A minibinder for the small subunit of 3-isopropylmalate dehydratase

The binder covers a mostly helical surface on the small subunit of 3-isopropylmalate dehydratase. Leucines run along one stretch near the target's C-terminus, and arginines stand on a neighbouring helix. All structures and binding outcomes here are predicted by computer rather than measured.

The target: MSVIIRGRVWKYGDNINTDIISPGQYMSLPVEKQAVHAMEAIDPDFAKKVQPGDILVAGNNFGSGSSRETAQMVLKHLQIGAIIADSFARIFYRNSINVGLPVVEMVNTSVIQEGDEIEVDLLAGRIINHTQGTEYKGTKLPEHLIEMVTLGGLEPYLAKKLGIS

The starting binder, 85 residues long: MKMYILQDEDGNVAVIQWEPGDNGEINPSDPASEVQVFNKKGKRVLMDSLYNIASALGISDEEVRSSLTKEQLEAIAKKAIEKVR

At the outset, the binder's strands lie across the target's Leu154, Leu158 and Leu162, while its Met1 and Gln17 meet the target's Arg94. Each mutant is made from the best design so far and compared with it.

1. In I5T/D30L/F38I/K41Y, the binder's Ile5 starts against the target's Leu158, and Phe38 against Leu154, Glu155 and Leu158. Its Asp30 and Lys41 only graze Ile91 and Ser165. Is the mutant predicted to attach better? No, far less well, and no reliable bound structure emerges. Shrinking both side chains over Leu158 may be costly, though any of the changes could contribute.

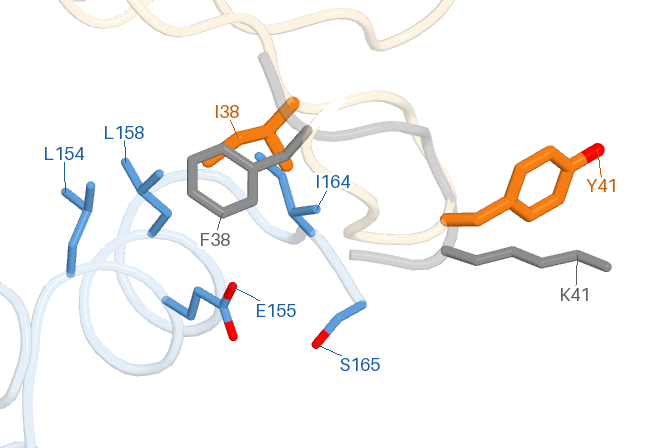
F38I and K41Y near the target's Leu154, Glu155, Leu158, Ile164 and Ser165, with old side chains gray, new ones orange and target residues blue. Each close-up shows one of several predicted models, with close polar atoms joined by dashes; the text goes by what most predictions agree on, which may be fewer bonds.

2. Q7K/S33V/E34D/F38Y alters Phe38 again, along with Gln7, which hydrogen-bonds to the backbone of the target's Leu162, and Ser33 and Glu34, which brush its Arg94. What happens to the computed favourability of binding? It is essentially unaffected. The binder's Lys7 keeps the hydrogen bond, Tyr38 packs as phenylalanine did, and Asp34 forms a salt bridge with Arg94. Added contacts need not add up to a gain.

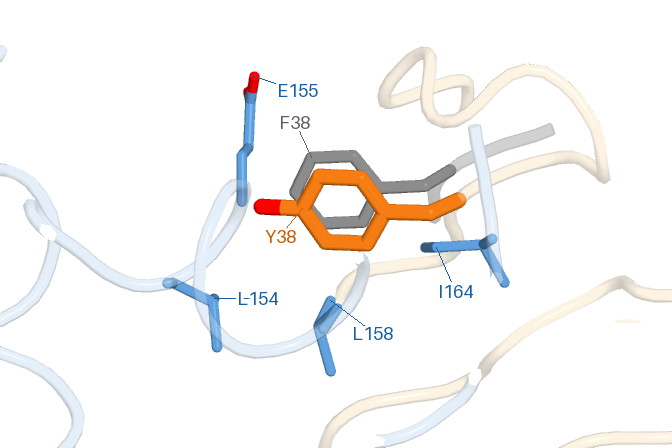
F38Y beside the target's Leu154, Glu155, Leu158 and Ile164.

3. D22N removes the charge from a binder loop residue with no steady hold on the target. Does the mutant lose predicted affinity? No, it is about the same. Asn22 makes no lasting contact either, so the charge seems to matter little in this design.

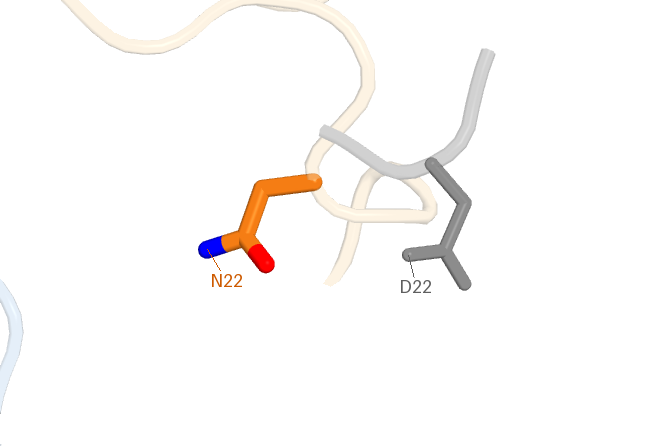
D22N, with the old binder laid onto the new pose and no target residue near enough to draw.

4. G24E/S29D/F38Y/I53V changes Phe38, on the target's Leu154, Glu155 and Leu158, and three residues without regular target contact. Is the binder expected to become less sticky? No, it becomes stickier, and this is now the best design so far. Its Glu24 and Asp22 form salt bridges with the target's Arg90, and Tyr38 also reaches Ile164. Charge pairing and broader packing may both help, but the same tyrosine brought no net gain in mutant 2, and no change can claim the credit alone.

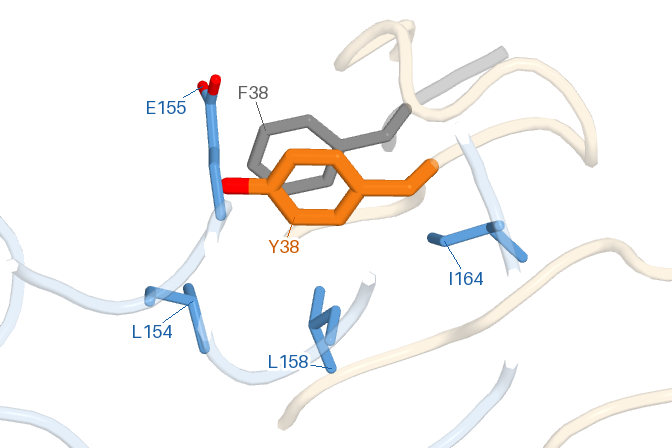
F38Y with the target's Leu154, Glu155, Leu158 and Ile164.

5. V13F enlarges a binder strand residue resting on the target's Leu162 and Ile164. Do the predictions make it worth pursuing? No, it binds far worse. Phe13 touches the same residues, but the binder's Tyr38 loses Ile164. The ring probably crowds a space that suits valine.

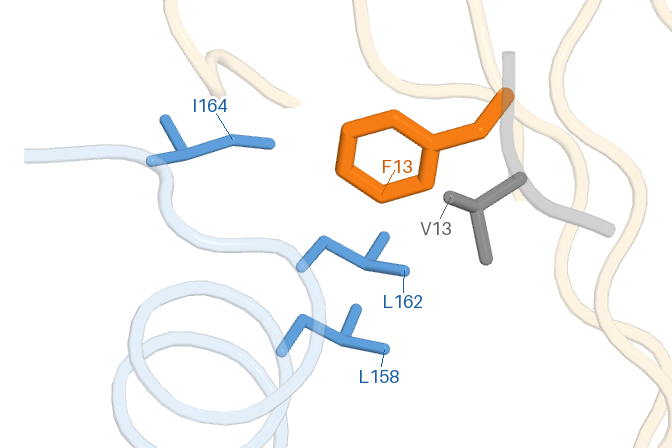
V13F beside the target's Leu158, Leu162 and Ile164.

6. N39I replaces a loop asparagine that just reaches the target's Ile164. Does the modelled binder attach better? No, less well. Ile39 finds no steady partner, and the binder's Tyr38 and Asp22 lose their packing on Ile164 and Arg90. The effect may be indirect, since asparagine supports turns that isoleucine fits poorly.

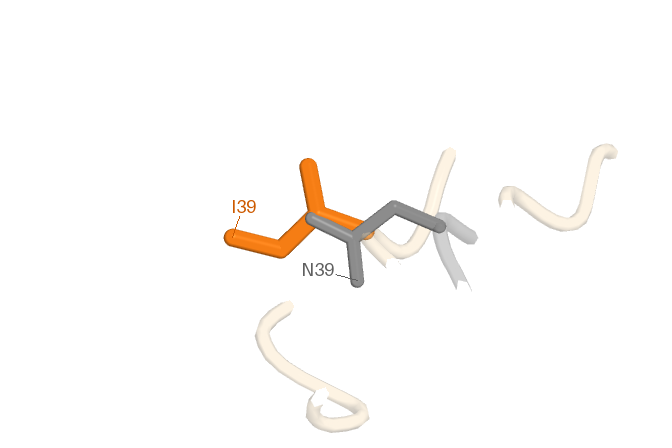
N39I, with no target residue close enough to show.

7. D29S/Y38F/V53I/E82A restores three starting residues and adds an alanine. Of those replaced, only Tyr38 has steady contacts, with the target's Leu154, Glu155, Leu158 and Ile164. How does the predicted favourability respond? It goes down. Phe38 no longer reaches Ile164, and Ser29 merely skims the target's Arg68. The binder still has Glu24, so that residue may not explain the earlier gain by itself, though E82A clouds the comparison.

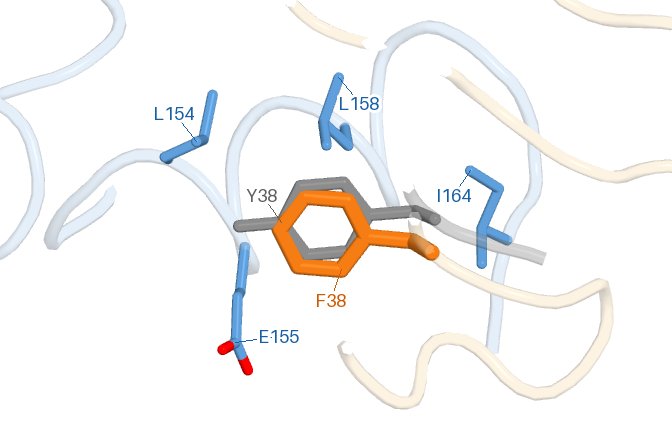
Y38F next to the target's Leu154, Glu155, Leu158 and Ile164.

8. In M1F/I26L/E34Q/K40A, the binder's Met1 begins on the target's Arg94 and Leu145, and Lys40 shares a backbone hydrogen bond with Ser165. Its Glu34 grazes Arg94, and Ile26 has no steady partner. Is computed affinity lost? Yes. Phe1 adds packing on Ile97, but Ala40 loses the backbone bond and Tyr38 slips off Ile164. Loosening at the target's tail could outweigh the new packing.

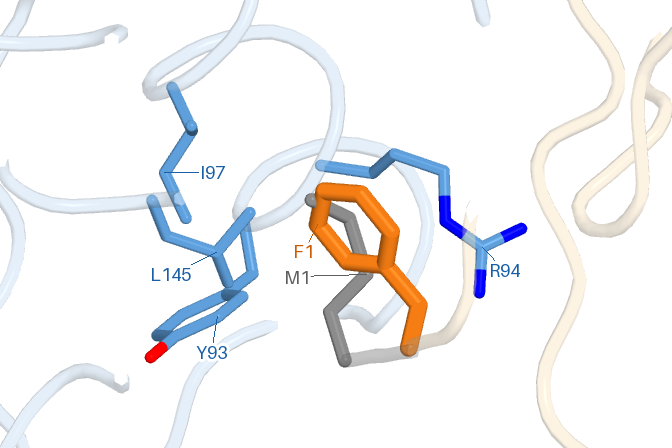
M1F among the target's Tyr93, Arg94, Ile97 and Leu145.

9. D30N/K41S/T69S/E82A changes Asp30 and Lys41, which lightly touch the target's Ser67 and Ser165, and two residues with no stable contact. Is the binder predicted to be less sticky? Yes, it is. Yet its Asn30 hydrogen-bonds to the backbone of Gly65 and Ser67 and packs on Ser67 and Ile91, so the contacts do not explain the decline.

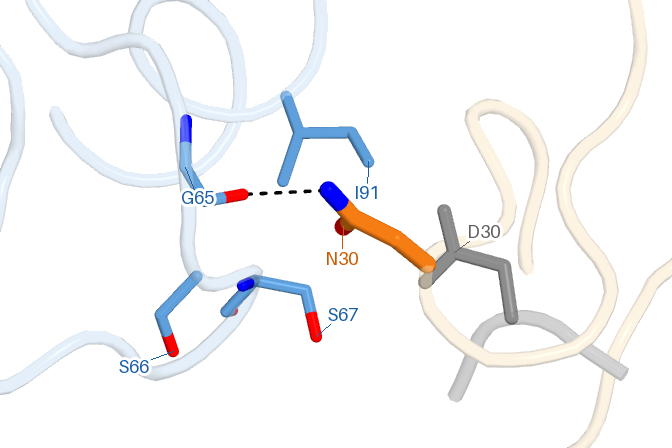
D30N near the target's Gly65, Ser66, Ser67 and Ile91.

10. K40V replaces the loop lysine whose backbone bonds to that of the target's Ser165. Is this one worth pursuing? No, predicted binding is far worse, with no dependable pose. Although the bond uses main-chain atoms, the side chain may influence whether the loop can present them. That would also fit the loss of the bond with alanine.

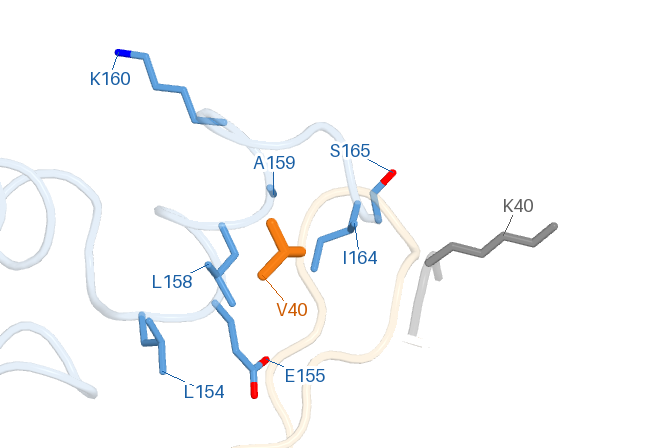
K40V laid onto the earlier design's pose, near the target's Leu154, Glu155, Leu158, Ile164 and Ser165.

11. Q17N/A32D/S33D/R44I shortens Gln17, which packs on the target's Arg94 and hydrogen-bonds to Asn98, and removes Arg44, which pairs with the target's Glu69. The binder's Ser33 brushes Arg94 and Asn95, and Ala32 has no firm contact. Should we expect better attachment? No, it is predicted to be far poorer, and the model finds no convincing complex. Asparagine may lack the reach of glutamine, but the other changes could be as responsible.

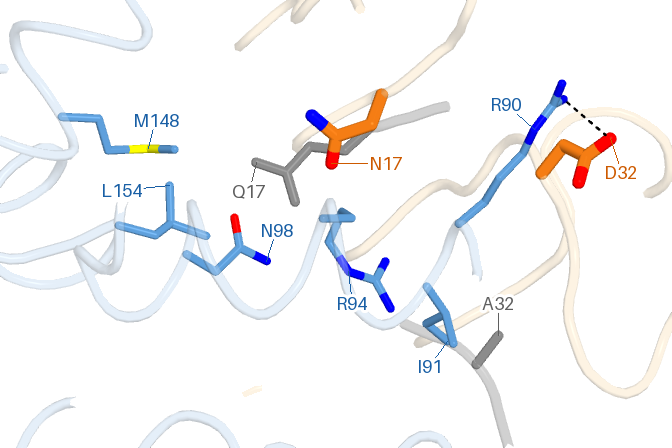
Q17N and A32D with the target's Arg90, Ile91, Arg94, Asn98, Met148 and Leu154.

12. Q36M changes a strand glutamine at the fringe of the target's Asn98 and Leu154. Does the computed favourability move? Hardly at all. Met36 packs on Leu154, while the binder's nearby loop trades a backbone hydrogen bond to Ser67 for one to Arg94. The position seems to accept either side chain.

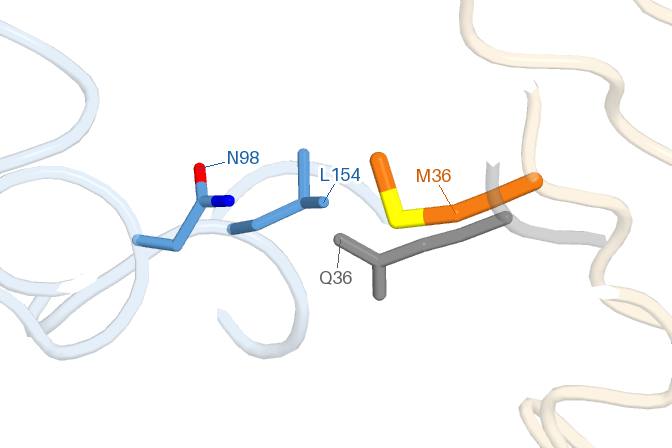
Q36M beside the target's Asn98 and Leu154.

13. E19D/E24Y/A32Y/Y38M replaces Glu24, salt-bridged to the target's Arg90, and Tyr38, spread over Leu154, Glu155, Leu158 and Ile164. The binder's Glu19 skims Arg90, and Ala32 has no steady partner. Does the mutant lose predicted affinity? Yes, a great deal. Tyr24 packs on Arg90 without pairing charges, and Met38 keeps only the leucines. Both losses plausibly contribute.

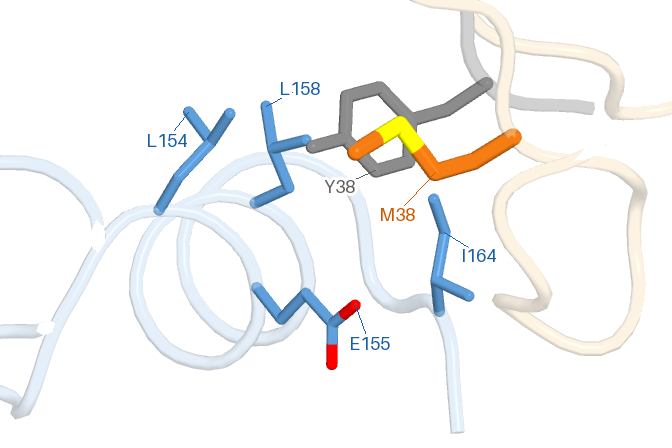
Y38M near the target's Leu154, Glu155, Leu158 and Ile164.

14. E34V replaces a strand glutamate that only grazes the target's Arg94. Is the modelled binder less sticky? No, it is stickier, and becomes the best design so far. Val34 packs on Arg94, the backbone of the binder's Pro31 bonds to Arg94 instead of Ser67, and Asp30 takes up Ser67. The binder's Arg44 loses its salt bridge with Glu69. Valine favors strands and can lie against the carbon stem of an arginine, which probably helps it here.

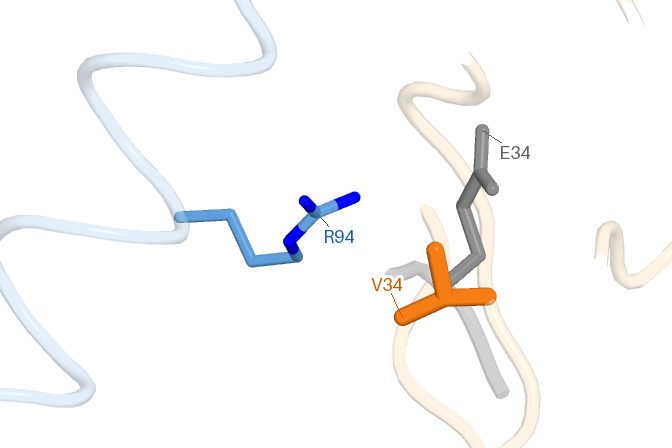
E34V beside the target's Arg94.

15. V13L/V15F/K40R/M47F enlarges Val13, on the target's Leu158, Leu162 and Ile164, and Val15, on Leu154 and Leu158. It also changes Lys40, backbone-bonded to Ser165, and Met47, which brushes Arg94. Do the predictions recommend it? No, it binds far worse and has no trustworthy pose. Crowding over the leucines would agree with V13F, although the changes cannot be separated.

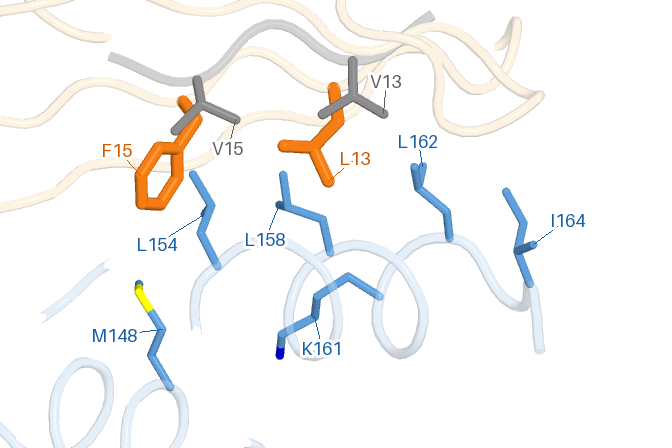
V13L and V15F among the target's Met148, Leu154, Leu158, Lys161, Leu162 and Ile164.

16. In M1Y/M3F/Q7V/G42S, the binder's Met1 starts on the target's Arg94, Ile97 and Leu145, and Met3 on His144 and Met148. Its Gln7 packs on and hydrogen-bonds to Leu162, and Gly42 lies lightly against Glu155, Ile164 and Ser165. Is attachment predicted to improve? No, it is far weaker, with no credible binding arrangement. Rigid rings may fit less well than flexible methionines, and valine's side chain cannot supply glutamine's hydrogen bond.

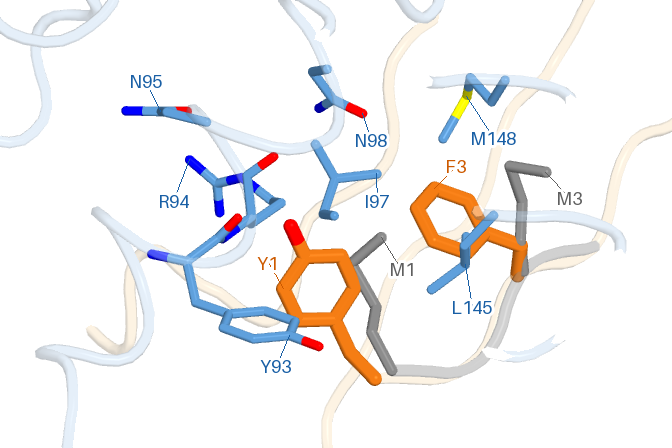
M1Y and M3F laid onto the earlier design's pose, near the target's Arg94, Ile97, Leu145 and Met148.

17. V34D puts an acid in place of the valine packed on the target's Arg94. How is the computed favourability affected? It goes down. Asp34 forms a salt bridge with Arg94, and the binder's Arg44 regains Glu69, but its Met1, Met3 and Asp30 lose contacts with Ile97, His144 and Ser67. Both acids trail valine here, suggesting that packing and strand preference matter more than opposite charge.

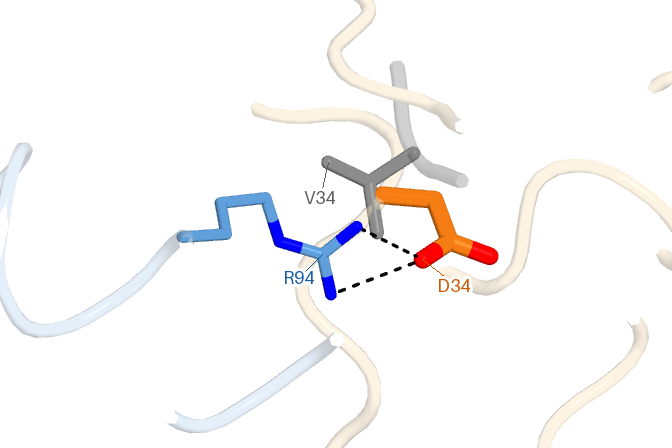
V34D beside the target's Arg94.

18. I5S/Q17E/A32K/V34S changes Ile5, on the target's Tyr157 and Leu158, and three residues touching its Arg94. Of these, Gln17 also bonds to Asn98, Ala32 binds through its backbone, and Val34 packs. Is predicted affinity lost? Yes, heavily, and no reliable complex is found. The serines remove nonpolar surface and the lysine puts positive charge near an arginine, either of which could hurt.

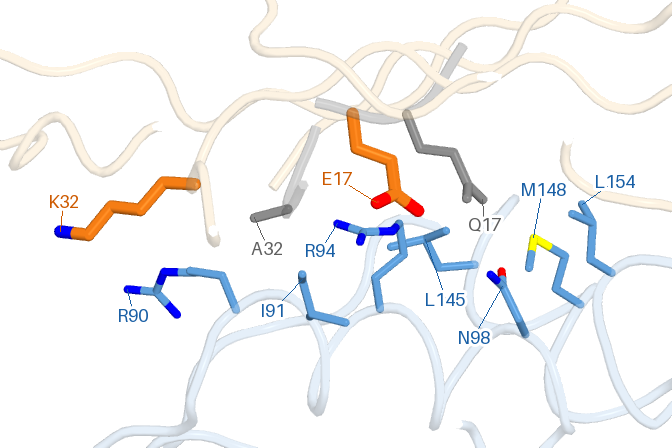
Q17E and A32K with the target's Arg90, Ile91, Arg94, Asn98, Leu145, Met148 and Leu154.

The best design overall is mutant 14, carrying G24E/S29D/E34V/F38Y/I53V. It is predicted to bind far better than the start, and its interface is modelled with confidence.

Its sequence: MKMYILQDEDGNVAVIQWEPGDNEEINPDDPASVVQVYNKKGKRVLMDSLYNVASALGISDEEVRSSLTKEQLEAIAKKAIEKVR

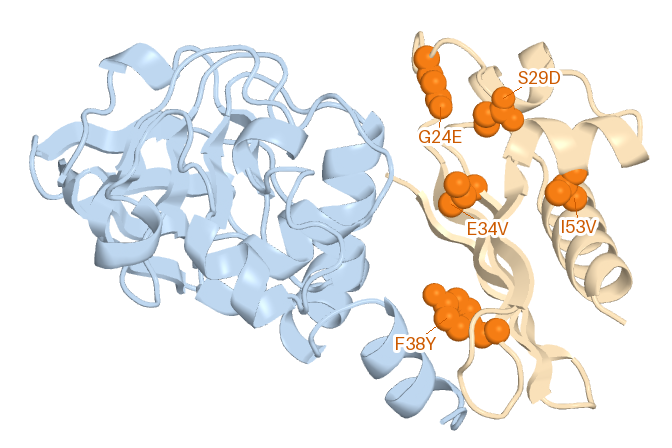
The final complex, with the target pale blue, the binder pale orange and side chains that differ from the start as orange spheres.

On the target's leucine-rich stretch, the predictions favor closely fitted nonpolar side chains: the binder's Ile5, Val13 and Val15, with Tyr38 reaching from Leu154 to Ile164 and Gln7 bonding to the backbone of Leu162. The binder's Met1 and Met3 cover the adjoining patch around Leu145 and Met148.

The arginines appear to want different things. The target's Arg90 takes an acidic partner, the binder's Asp22 in the final model. Its Arg94 is better served by packing from Val34 and Gln17 and by backbone hydrogen bonds from Pro31 and Ala32. At the edges, the binder's Gln17, Asp30 and Lys40 bond to the target's Asn98, Ser67 and Ser165.

Single changes argue against a bulky ring at binder position 13, an acid at 34, and isoleucine at 39 or valine at 40. Less certainly, since they come in groups, the predictions disfavor shrinking Ile5, replacing Gln17 or giving up the ring at 38.